# A nanobody against a Brassica RING-type E3 ligase: substitutions at the interface

This site poses a mixed chemical problem. Acidic side chains call for positive charge or hydrogen bonds, small greasy patches call for snug nonpolar partners, a tyrosine offers an aromatic face, and exposed backbone can hydrogen-bond with whatever reaches it. A binder has to answer all of these at once.

The target is a RING-type E3 ubiquitin transferase from Brassica, possibly one domain of it; such enzymes help pass ubiquitin to other proteins. The binder is a nanobody, whose three variable loops (CDR1, CDR2 and CDR3) do most of the touching. All structures and binding effects here are computed estimates that await experimental confirmation.

Target sequence: MYRFFFQVPDYLCCNITLEIFRDPVISPSGVTCERAAILEHINKVGKFDPITREKLDPSKLVPNLAIKEAVAAYLERHVWAYKVGS

Starting nanobody sequence: QVQLVESGGGLVQAGDSLRLACAASGITLSGYIVGWFRQAPGKEREYIARINVGFGYTYYADSVKGRYTISRDNAKNTAYLQMNSLKPEDTANYYCAARDISRQAGSLDDYDYWGQGTQVTVSS

A model of the two together, with the target as the first chain:
């Protein structure tokens, strides 16, 4: 089985921005998104979850440390693998 | 029933452009992420691009960044892949796939619905 060191797994990416998480936060509905994307959505359209459309209090957003740690581990592994394989 | 139907493939020469379409029925794509994949003979399927159809955000694999543009037309319930500056190494069967935006994927190819594919062949 080949690994694609330069492709980021979807579970490490925000479903809104489609980019690797930098600051993953969990909404009260249990959905994890990029903090900046949620805050931008709230600023533009109001205090609603951009995915579930339920009312959202931004003070209730909490860091998703599990995903943040998974991203860090992924990047460390792939930076190392890239250096060895190149 | 949900169907994704790719179209727009064909035989072209290096340097040419093609536009692929992914037309959906049975779902409304604005609630989905559409991904484009390709598979060349003897190789594993490669993820190349995706779009959050409702929000319009896009992502491109490095192999196609700058040459491919993904877009959508929500009124036609269709996503598009514009491929410019085509090279022989872009020769592959191209697939679209759709995943509900509220569902977390477990892998790069963890999509709910898949099209049958459209062949793109780039000759020198």

Numbering runs sequentially along each chain, not by an antibody scheme. The starting nanobody is the first working design. Each variant is compared with the current working design and replaces it only if predicted to bind better.

## p.Asn52Asp/p.Ile101Val

Q: In CDR2, Asn52 uses its side chain to hydrogen-bond the target's Asn15 backbone and also lies against Leu18. In CDR3, Ile101 hydrogen-bonds Asn15 through its own backbone. How is binding affected by changing both?

A: Negatively, and by a wide margin, in the prediction. The working design stays unchanged. No reliable placement emerges for the variant, so its contacts are unknown. Aspartate adds negative charge near a site that already holds the target's Asp10, which may hurt, but the pair can't be separated here.

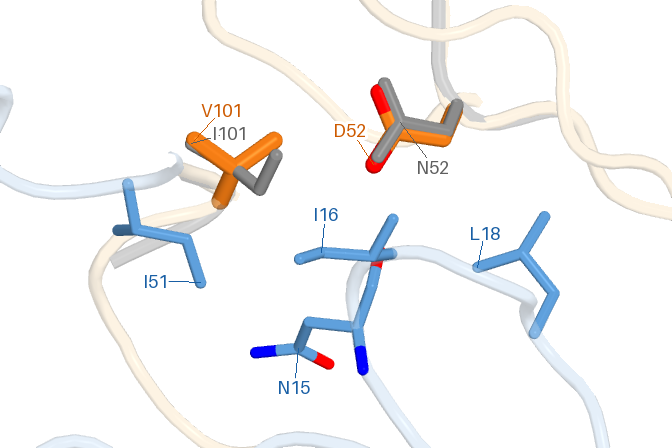
Close-up of p.Asn52Asp/p.Ile101Val laid onto the earlier design's pose, with old side chains gray, new ones orange, and the target's Asn15, Ile16, Leu18 and Ile51 blue. Each close-up shows one of several predicted models, with close polar atoms joined by dashes; only those that persist from model to model count as bonds in the text.

## p.Ile33His

Q: Ile33, in CDR1, nestles against the target's Asn15 and Leu18. Would the p.Ile33His variant hurt the binder's grip on the target?

A: Yes, it is predicted to weaken binding severely, so Ile33 remains. Again the model can't place the variant with confidence. A likely reason is polarity: histidine is a poorer partner than isoleucine for a greasy neighbor like Leu18.

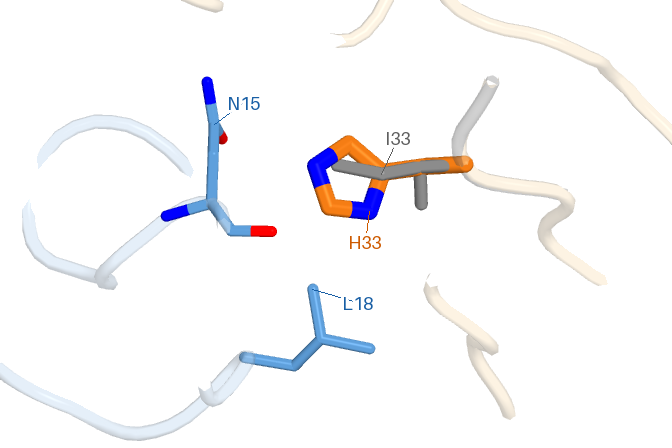
Close-up of p.Ile33His laid onto the earlier design's pose, with the target's Asn15 and Leu18.

## p.Asp110Glu

Q: Asp110 sits in CDR3 but has no lasting contact with the target. Is p.Asp110Glu likely to strengthen binding?

A: No, it is probably neutral, and the working design keeps Asp110. Glutamate finds no lasting contact either. The substitution preserves the negative charge and adds only a little length, which fits the flat prediction.

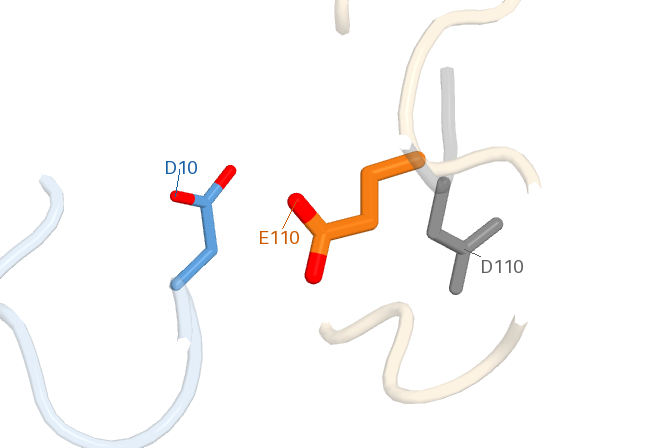
Close-up of p.Asp110Glu, with the target's Asp10.

## p.Phe55Leu

Q: Phe55, in CDR2, rests its ring on the target's Pro50. How is binding affected by p.Phe55Leu?

A: It isn't, really, according to the prediction, and Phe55 stays. Leu55 leaves Pro50 and only grazes Ile16, while the neighboring Asn52 gains a side-chain hydrogen bond to the Ile16 backbone. That gain may offset the lost ring contact.

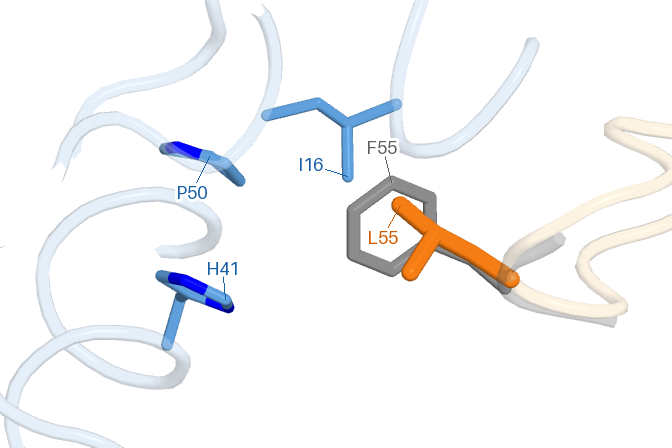
Close-up of p.Phe55Leu, with the target's Ile16, His41 and Pro50.

## p.Ser102Val

Q: Ser102, in CDR3, makes only slight contact with the target's Ile51. Would the p.Ser102Val variant hurt the binder's grip on the target?

A: No, binding is expected to hold steady, and the working design retains Ser102. Val102 sits more fully against Ile51, as a nonpolar side chain might, and Ala105 comes up against Asp10. Neither added contact translates into a predicted gain.

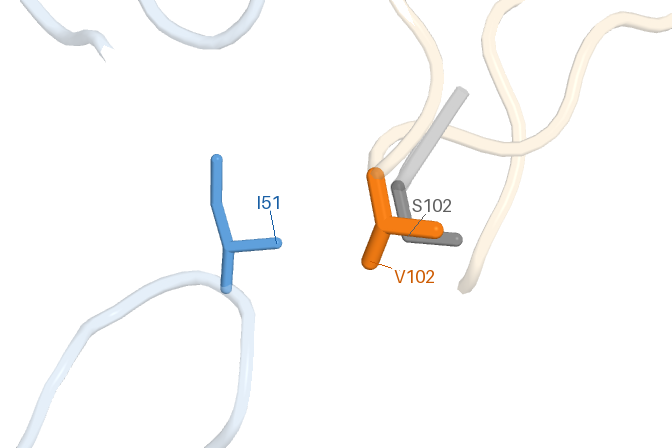
Close-up of p.Ser102Val, with the target's Ile51.

## p.Ser107Pro

Q: Ser107, in CDR3, lightly brushes the target's Asp10. Is p.Ser107Pro likely to strengthen binding?

A: Yes, likely; the model favors it, and Pro107 enters the working design. Proline itself has no lasting contact. The gains lie elsewhere: Tyr57 hydrogen-bonds Glu40, and Ala105 settles against Asp10 and Tyr11. These may account for the improvement, though the contacts don't show how proline brings them about.

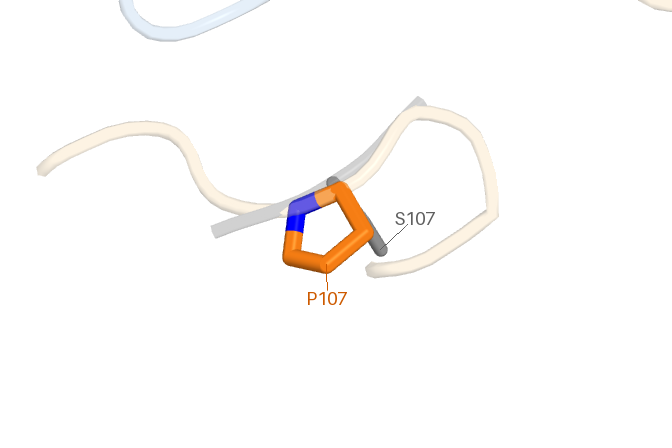
Close-up of p.Ser107Pro, with no target residue close enough to be drawn.

## p.Gly106Arg

Q: Gly106, beside the new proline in CDR3, has a faint contact with the target's Tyr11. How is binding affected by p.Gly106Arg?

A: It isn't, really, in the computed comparison, so Gly106 stays. Despite its length and positive charge, Arg106 touches Tyr11 just as faintly. With no new partner for the charge, little change is unsurprising.

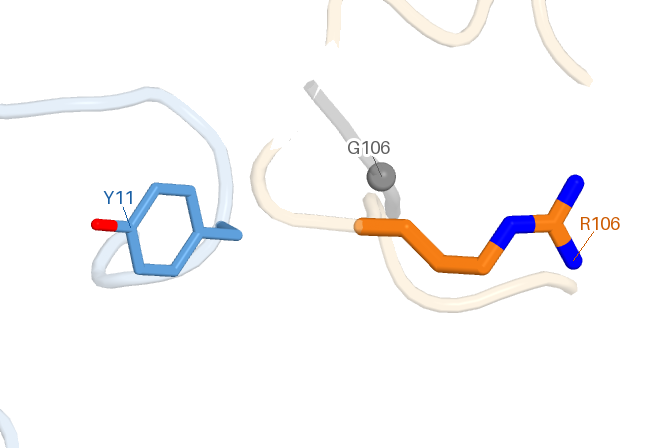
Close-up of p.Gly106Arg, with the target's Tyr11.

## p.Tyr57Arg

Q: Tyr57, in CDR2, covers the target's Ile16 and Thr17 and now hydrogen-bonds Glu40. Would the p.Tyr57Arg variant hurt the binder's grip on the target?

A: Yes, it is predicted to weaken binding drastically, and Tyr57 is kept. Arginine's charge might seem suited to Glu40, yet no trustworthy pose results. Losing the aromatic ring over Ile16 and Thr17 is a plausible cause.

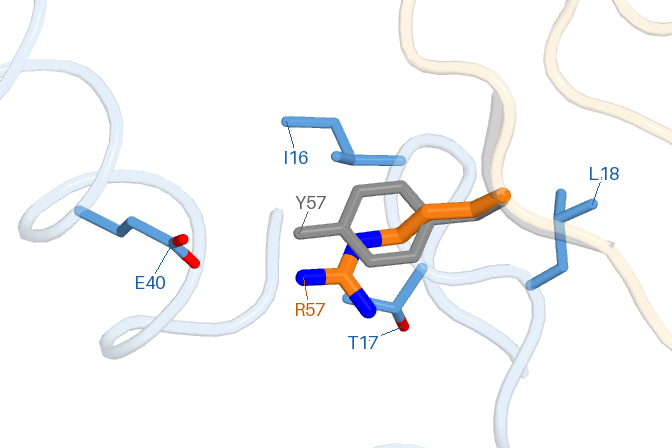
Close-up of p.Tyr57Arg laid onto the earlier design's pose, with the target's Ile16, Thr17, Leu18 and Glu40.

## p.Phe55Val

Q: In the present working design, Phe55 lies against both Ile16 and Pro50 of the target. Is p.Phe55Val likely to strengthen binding?

A: No, it probably weakens it, so Phe55 persists. Val55 keeps only a slight touch on Ile16 and loses Pro50. Leucine left a similarly thin contact without a predicted penalty, in an earlier working design; valine's smaller size may be what tips the balance.

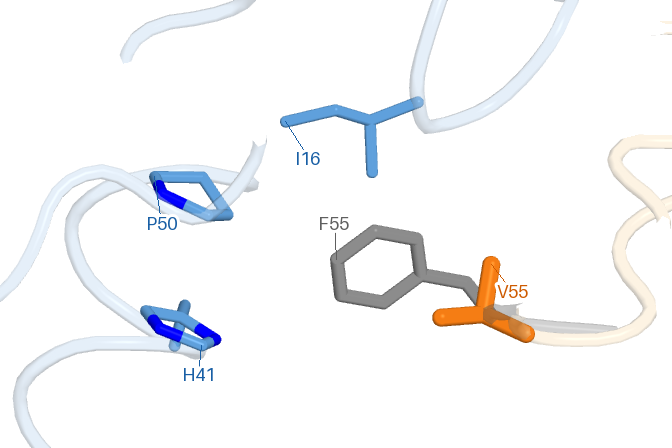
Close-up of p.Phe55Val, with the target's Ile16, His41 and Pro50.

## p.Tyr57Leu

Q: Tyr57 still covers Ile16 and Thr17 and hydrogen-bonds the target's Glu40. How is binding affected by p.Tyr57Leu?

A: Negatively, the model suggests, though less severely than with arginine. Tyr57 stays. Leu57 only skims Ile16, Thr17 and Leu18. Leucine is nonpolar but lacks both the ring and the hydroxyl, so it can't replace the hydrogen bond to Glu40.

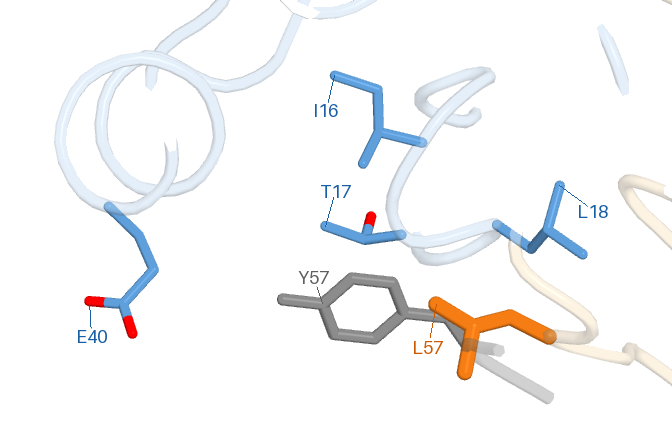
Close-up of p.Tyr57Leu, with the target's Ile16, Thr17, Leu18 and Glu40.

## p.Tyr57Arg/p.Arg99Lys

Q: This variant pairs the arginine at position 57 with a change in CDR3, where Arg99 forms a salt bridge with the target's Asp10 and a hydrogen bond to Asn15. Tyr57's contacts are as before. Would the double variant hurt the binder's grip on the target?

A: Yes, it is expected to weaken binding greatly, and both original residues remain. No dependable pose is available. Since p.Tyr57Arg alone is already predicted to be very damaging, this result says little about lysine at position 99.

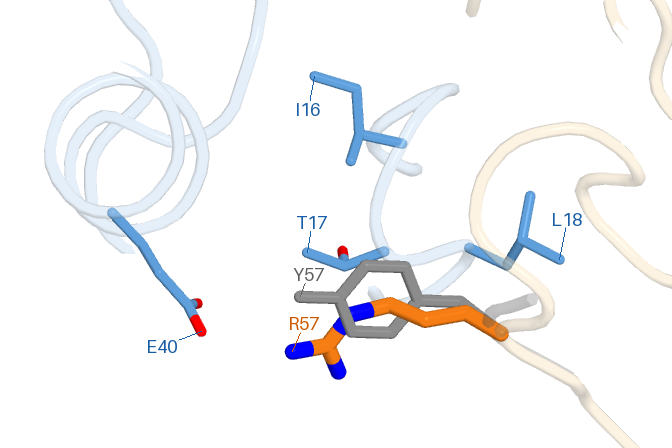
Close-up of p.Tyr57Arg laid onto the earlier design's pose, with the target's Ile16, Thr17, Leu18 and Glu40.

## p.Tyr59His/p.Gln104Asn

Q: Tyr59, in CDR2, lightly touches the target's Leu18 and Glu19. Gln104, in CDR3, has no steady partner. Is the pair likely to strengthen binding?

A: Yes, likely, by the model's estimate, and both substitutions join the working design. Asn104's side chain now hydrogen-bonds the backbone of Gly30 and Thr32, while His59 makes only light contacts, now including Gln7. Two hydrogen bonds disappear: Tyr47's to Gln7 and Tyr57's to Glu40. The new strand contacts may outweigh them, but the pair alone can't apportion the gain.

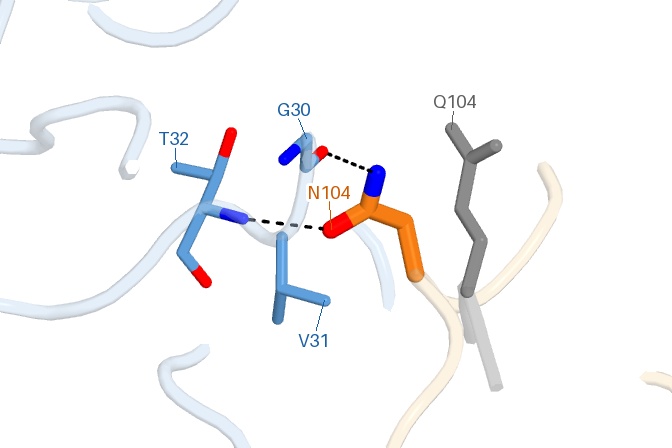
Close-up of p.Gln104Asn, with the target's Gly30, Val31 and Thr32.

## p.Tyr111Met

Q: Tyr111, near the end of CDR3, hydrogen-bonds the target's Asp10. How is binding affected by p.Tyr111Met?

A: Negatively, with a large predicted loss, so Tyr111 stays. Met111 has no steady contact, and the whole pose shifts. Asn104 loses its bonds to the strand backbone and Pro107 leaves Tyr11, although Tyr57 regains Glu40. Methionine lacks tyrosine's hydroxyl, so losing the Asp10 bond is a reasonable explanation.

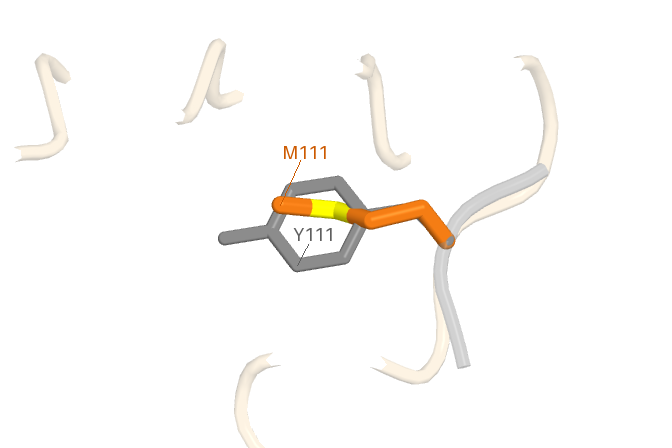
Close-up of p.Tyr111Met, the old binder laid onto the new pose, with no target residue close enough to be drawn.

## p.Pro107Tyr

Q: Pro107, in CDR3, now leans on the target's Tyr11. Would the p.Pro107Tyr variant hurt the binder's grip on the target?

A: No, it is predicted to improve it, and Tyr107 replaces proline in the working design. The partner is still Tyr11. Tyrosine brings a larger, aromatic surface to an aromatic neighbor, which probably suits this spot better.

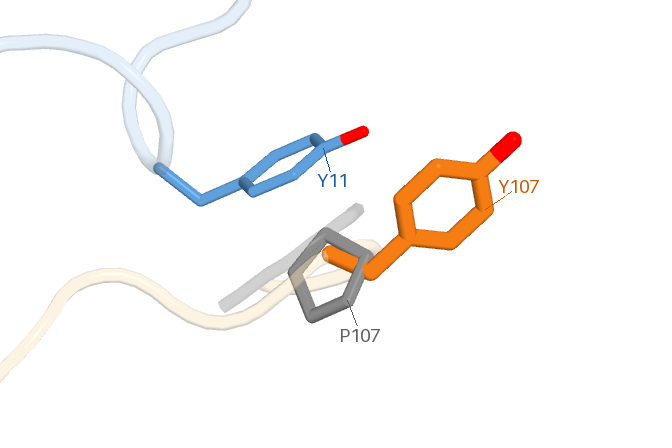
Close-up of p.Pro107Tyr, with the target's Tyr11.

## p.Ser102Ala/p.Gly106Arg

Q: In CDR3, Ser102 makes slight contact with the target's Val31 and Ile51, and Gly106 with Tyr11. Is changing both likely to strengthen binding?

A: No, probably neutral, so neither is adopted. Ala102 and Arg106 keep the same slight contacts as their predecessors. Serine to alanine is a small change at a spot that seems to carry little of the grip.

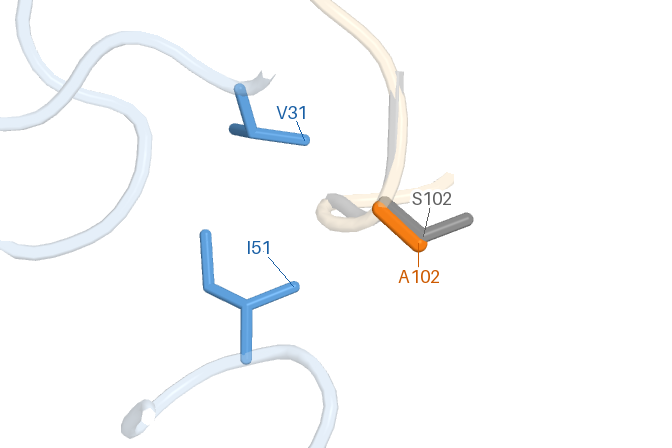
Close-up of p.Ser102Ala, with the target's Val31 and Ile51.

## p.Gly106Arg, beside Tyr107

Q: Gly106 still only grazes the target's Tyr11, but its neighbor is now tyrosine rather than proline. How is binding affected by p.Gly106Arg in this setting?

A: It isn't, really, as far as the model can tell, and glycine remains. Arg106 again just reaches Tyr11. The added charge still appears to find no useful partner.

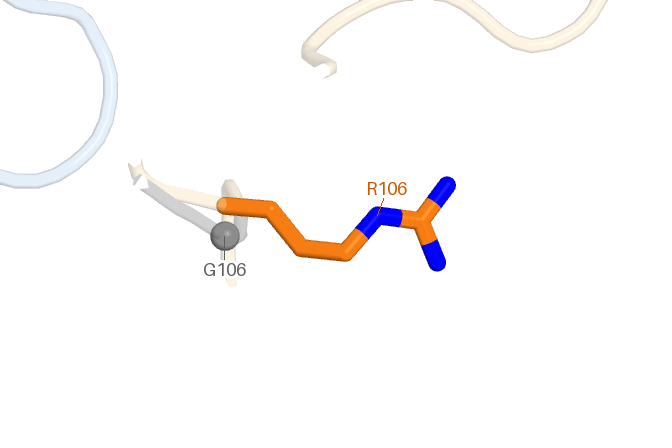
Close-up of p.Gly106Arg, with no target residue close enough to be drawn.

## p.His59Tyr

Q: His59, in CDR2, lightly touches the target's Leu18 and Glu19. This substitution restores the original tyrosine while leaving Asn104 in place. Would it hurt the binder's grip on the target?

A: Yes, it is predicted to weaken binding, so His59 stays. Tyr59 touches the same two residues, and Tyr47 even gains contact and a hydrogen bond with Asp10. The contacts therefore don't explain the loss. Histidine's ability to carry positive charge near Glu19 is one possibility.

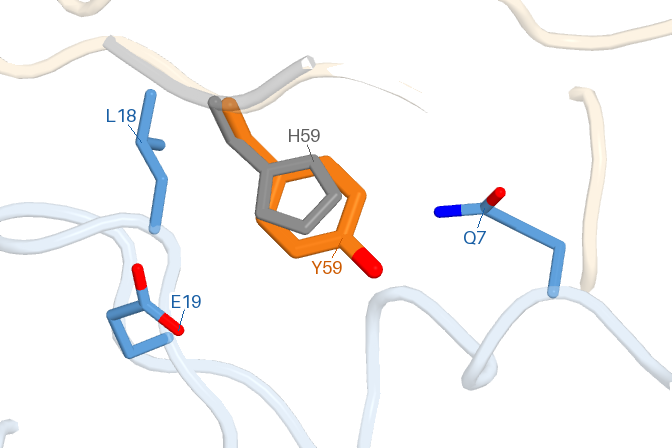
Close-up of p.His59Tyr, with the target's Gln7, Leu18 and Glu19.

## p.Gly106Arg/p.Tyr107Pro

Q: Gly106 grazes the target's Tyr11, while Tyr107 lies firmly against it. Is swapping in arginine and proline likely to strengthen binding?

A: No, it probably weakens it, and the working design keeps both residues. Arg106 now rests on Tyr11, but Pro107 has no steady contact. Because p.Gly106Arg alone looks neutral in this same design, the loss of Tyr107's aromatic surface is the likelier cause.

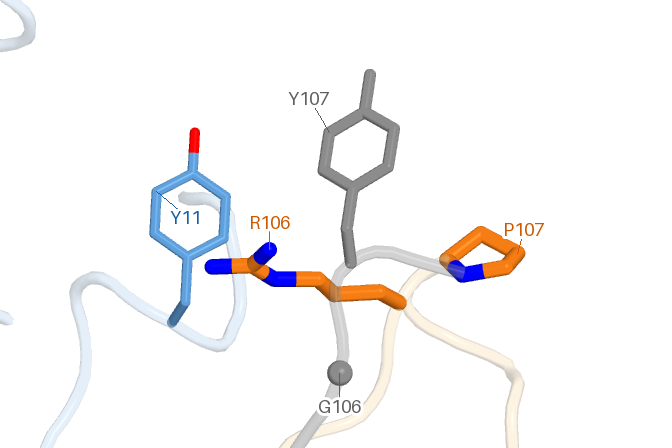
Close-up of p.Gly106Arg/p.Tyr107Pro, the old binder laid onto the new pose, with the target's Tyr11.

## The final design

The best design overall differs from the start by p.Tyr59His, p.Gln104Asn and p.Ser107Tyr, and is predicted to bind far better.

Final nanobody sequence: QVQLVESGGGLVQAGDSLRLACAASGITLSGYIVGWFRQAPGKEREYIARINVGFGYTHYADSVKGRYTISRDNAKNTAYLQMNSLKPEDTANYYCAARDISRNAGYLDDYDYWGQGTQVTVSS

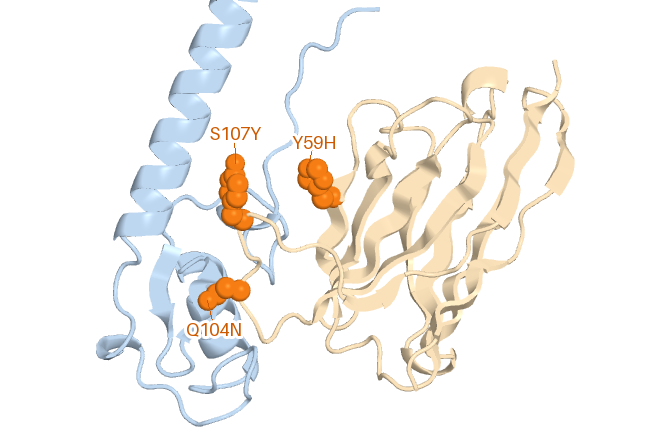
The whole final complex, with the target pale blue, the binder pale orange, and the side chains that differ from the start shown as orange spheres.

## What this target wants from a binder

The predictions favor positive charge facing the target's Asp10. Arg50 and Arg99 both form salt bridges there, though neither is tested on its own. Tyr111 adds a hydrogen bond to Asp10, and methionine is a poor substitute.

Around Asn15 to Thr17 and Leu18, they favor a close nonpolar fit from Ile33 and an aromatic, hydrogen-bonding residue at position 57, where both arginine and leucine fare worse. Asn52 appears well suited to the Asn15 backbone, but its only test is coupled to a change at Ile101. Position 55 wants nonpolar bulk: phenylalanine serves well, leucine looks tolerable in one setting, and valine seems too small.

Asparagine at position 104 can reach the strand backbone at Gly30 and Thr32, though its benefit is never separated from that of His59. Histidine is favored over tyrosine at position 59 in the later design, for reasons the contacts leave open. At position 107, tyrosine against the target's Tyr11 is the preferred choice.

Positions 102, 106 and 110 tolerate the changes tried, so they offer little leverage. What the predictions advise against is putting a polar or charged side chain where a greasy or aromatic one already fits, and giving up a hydrogen bond to Asp10 without a replacement.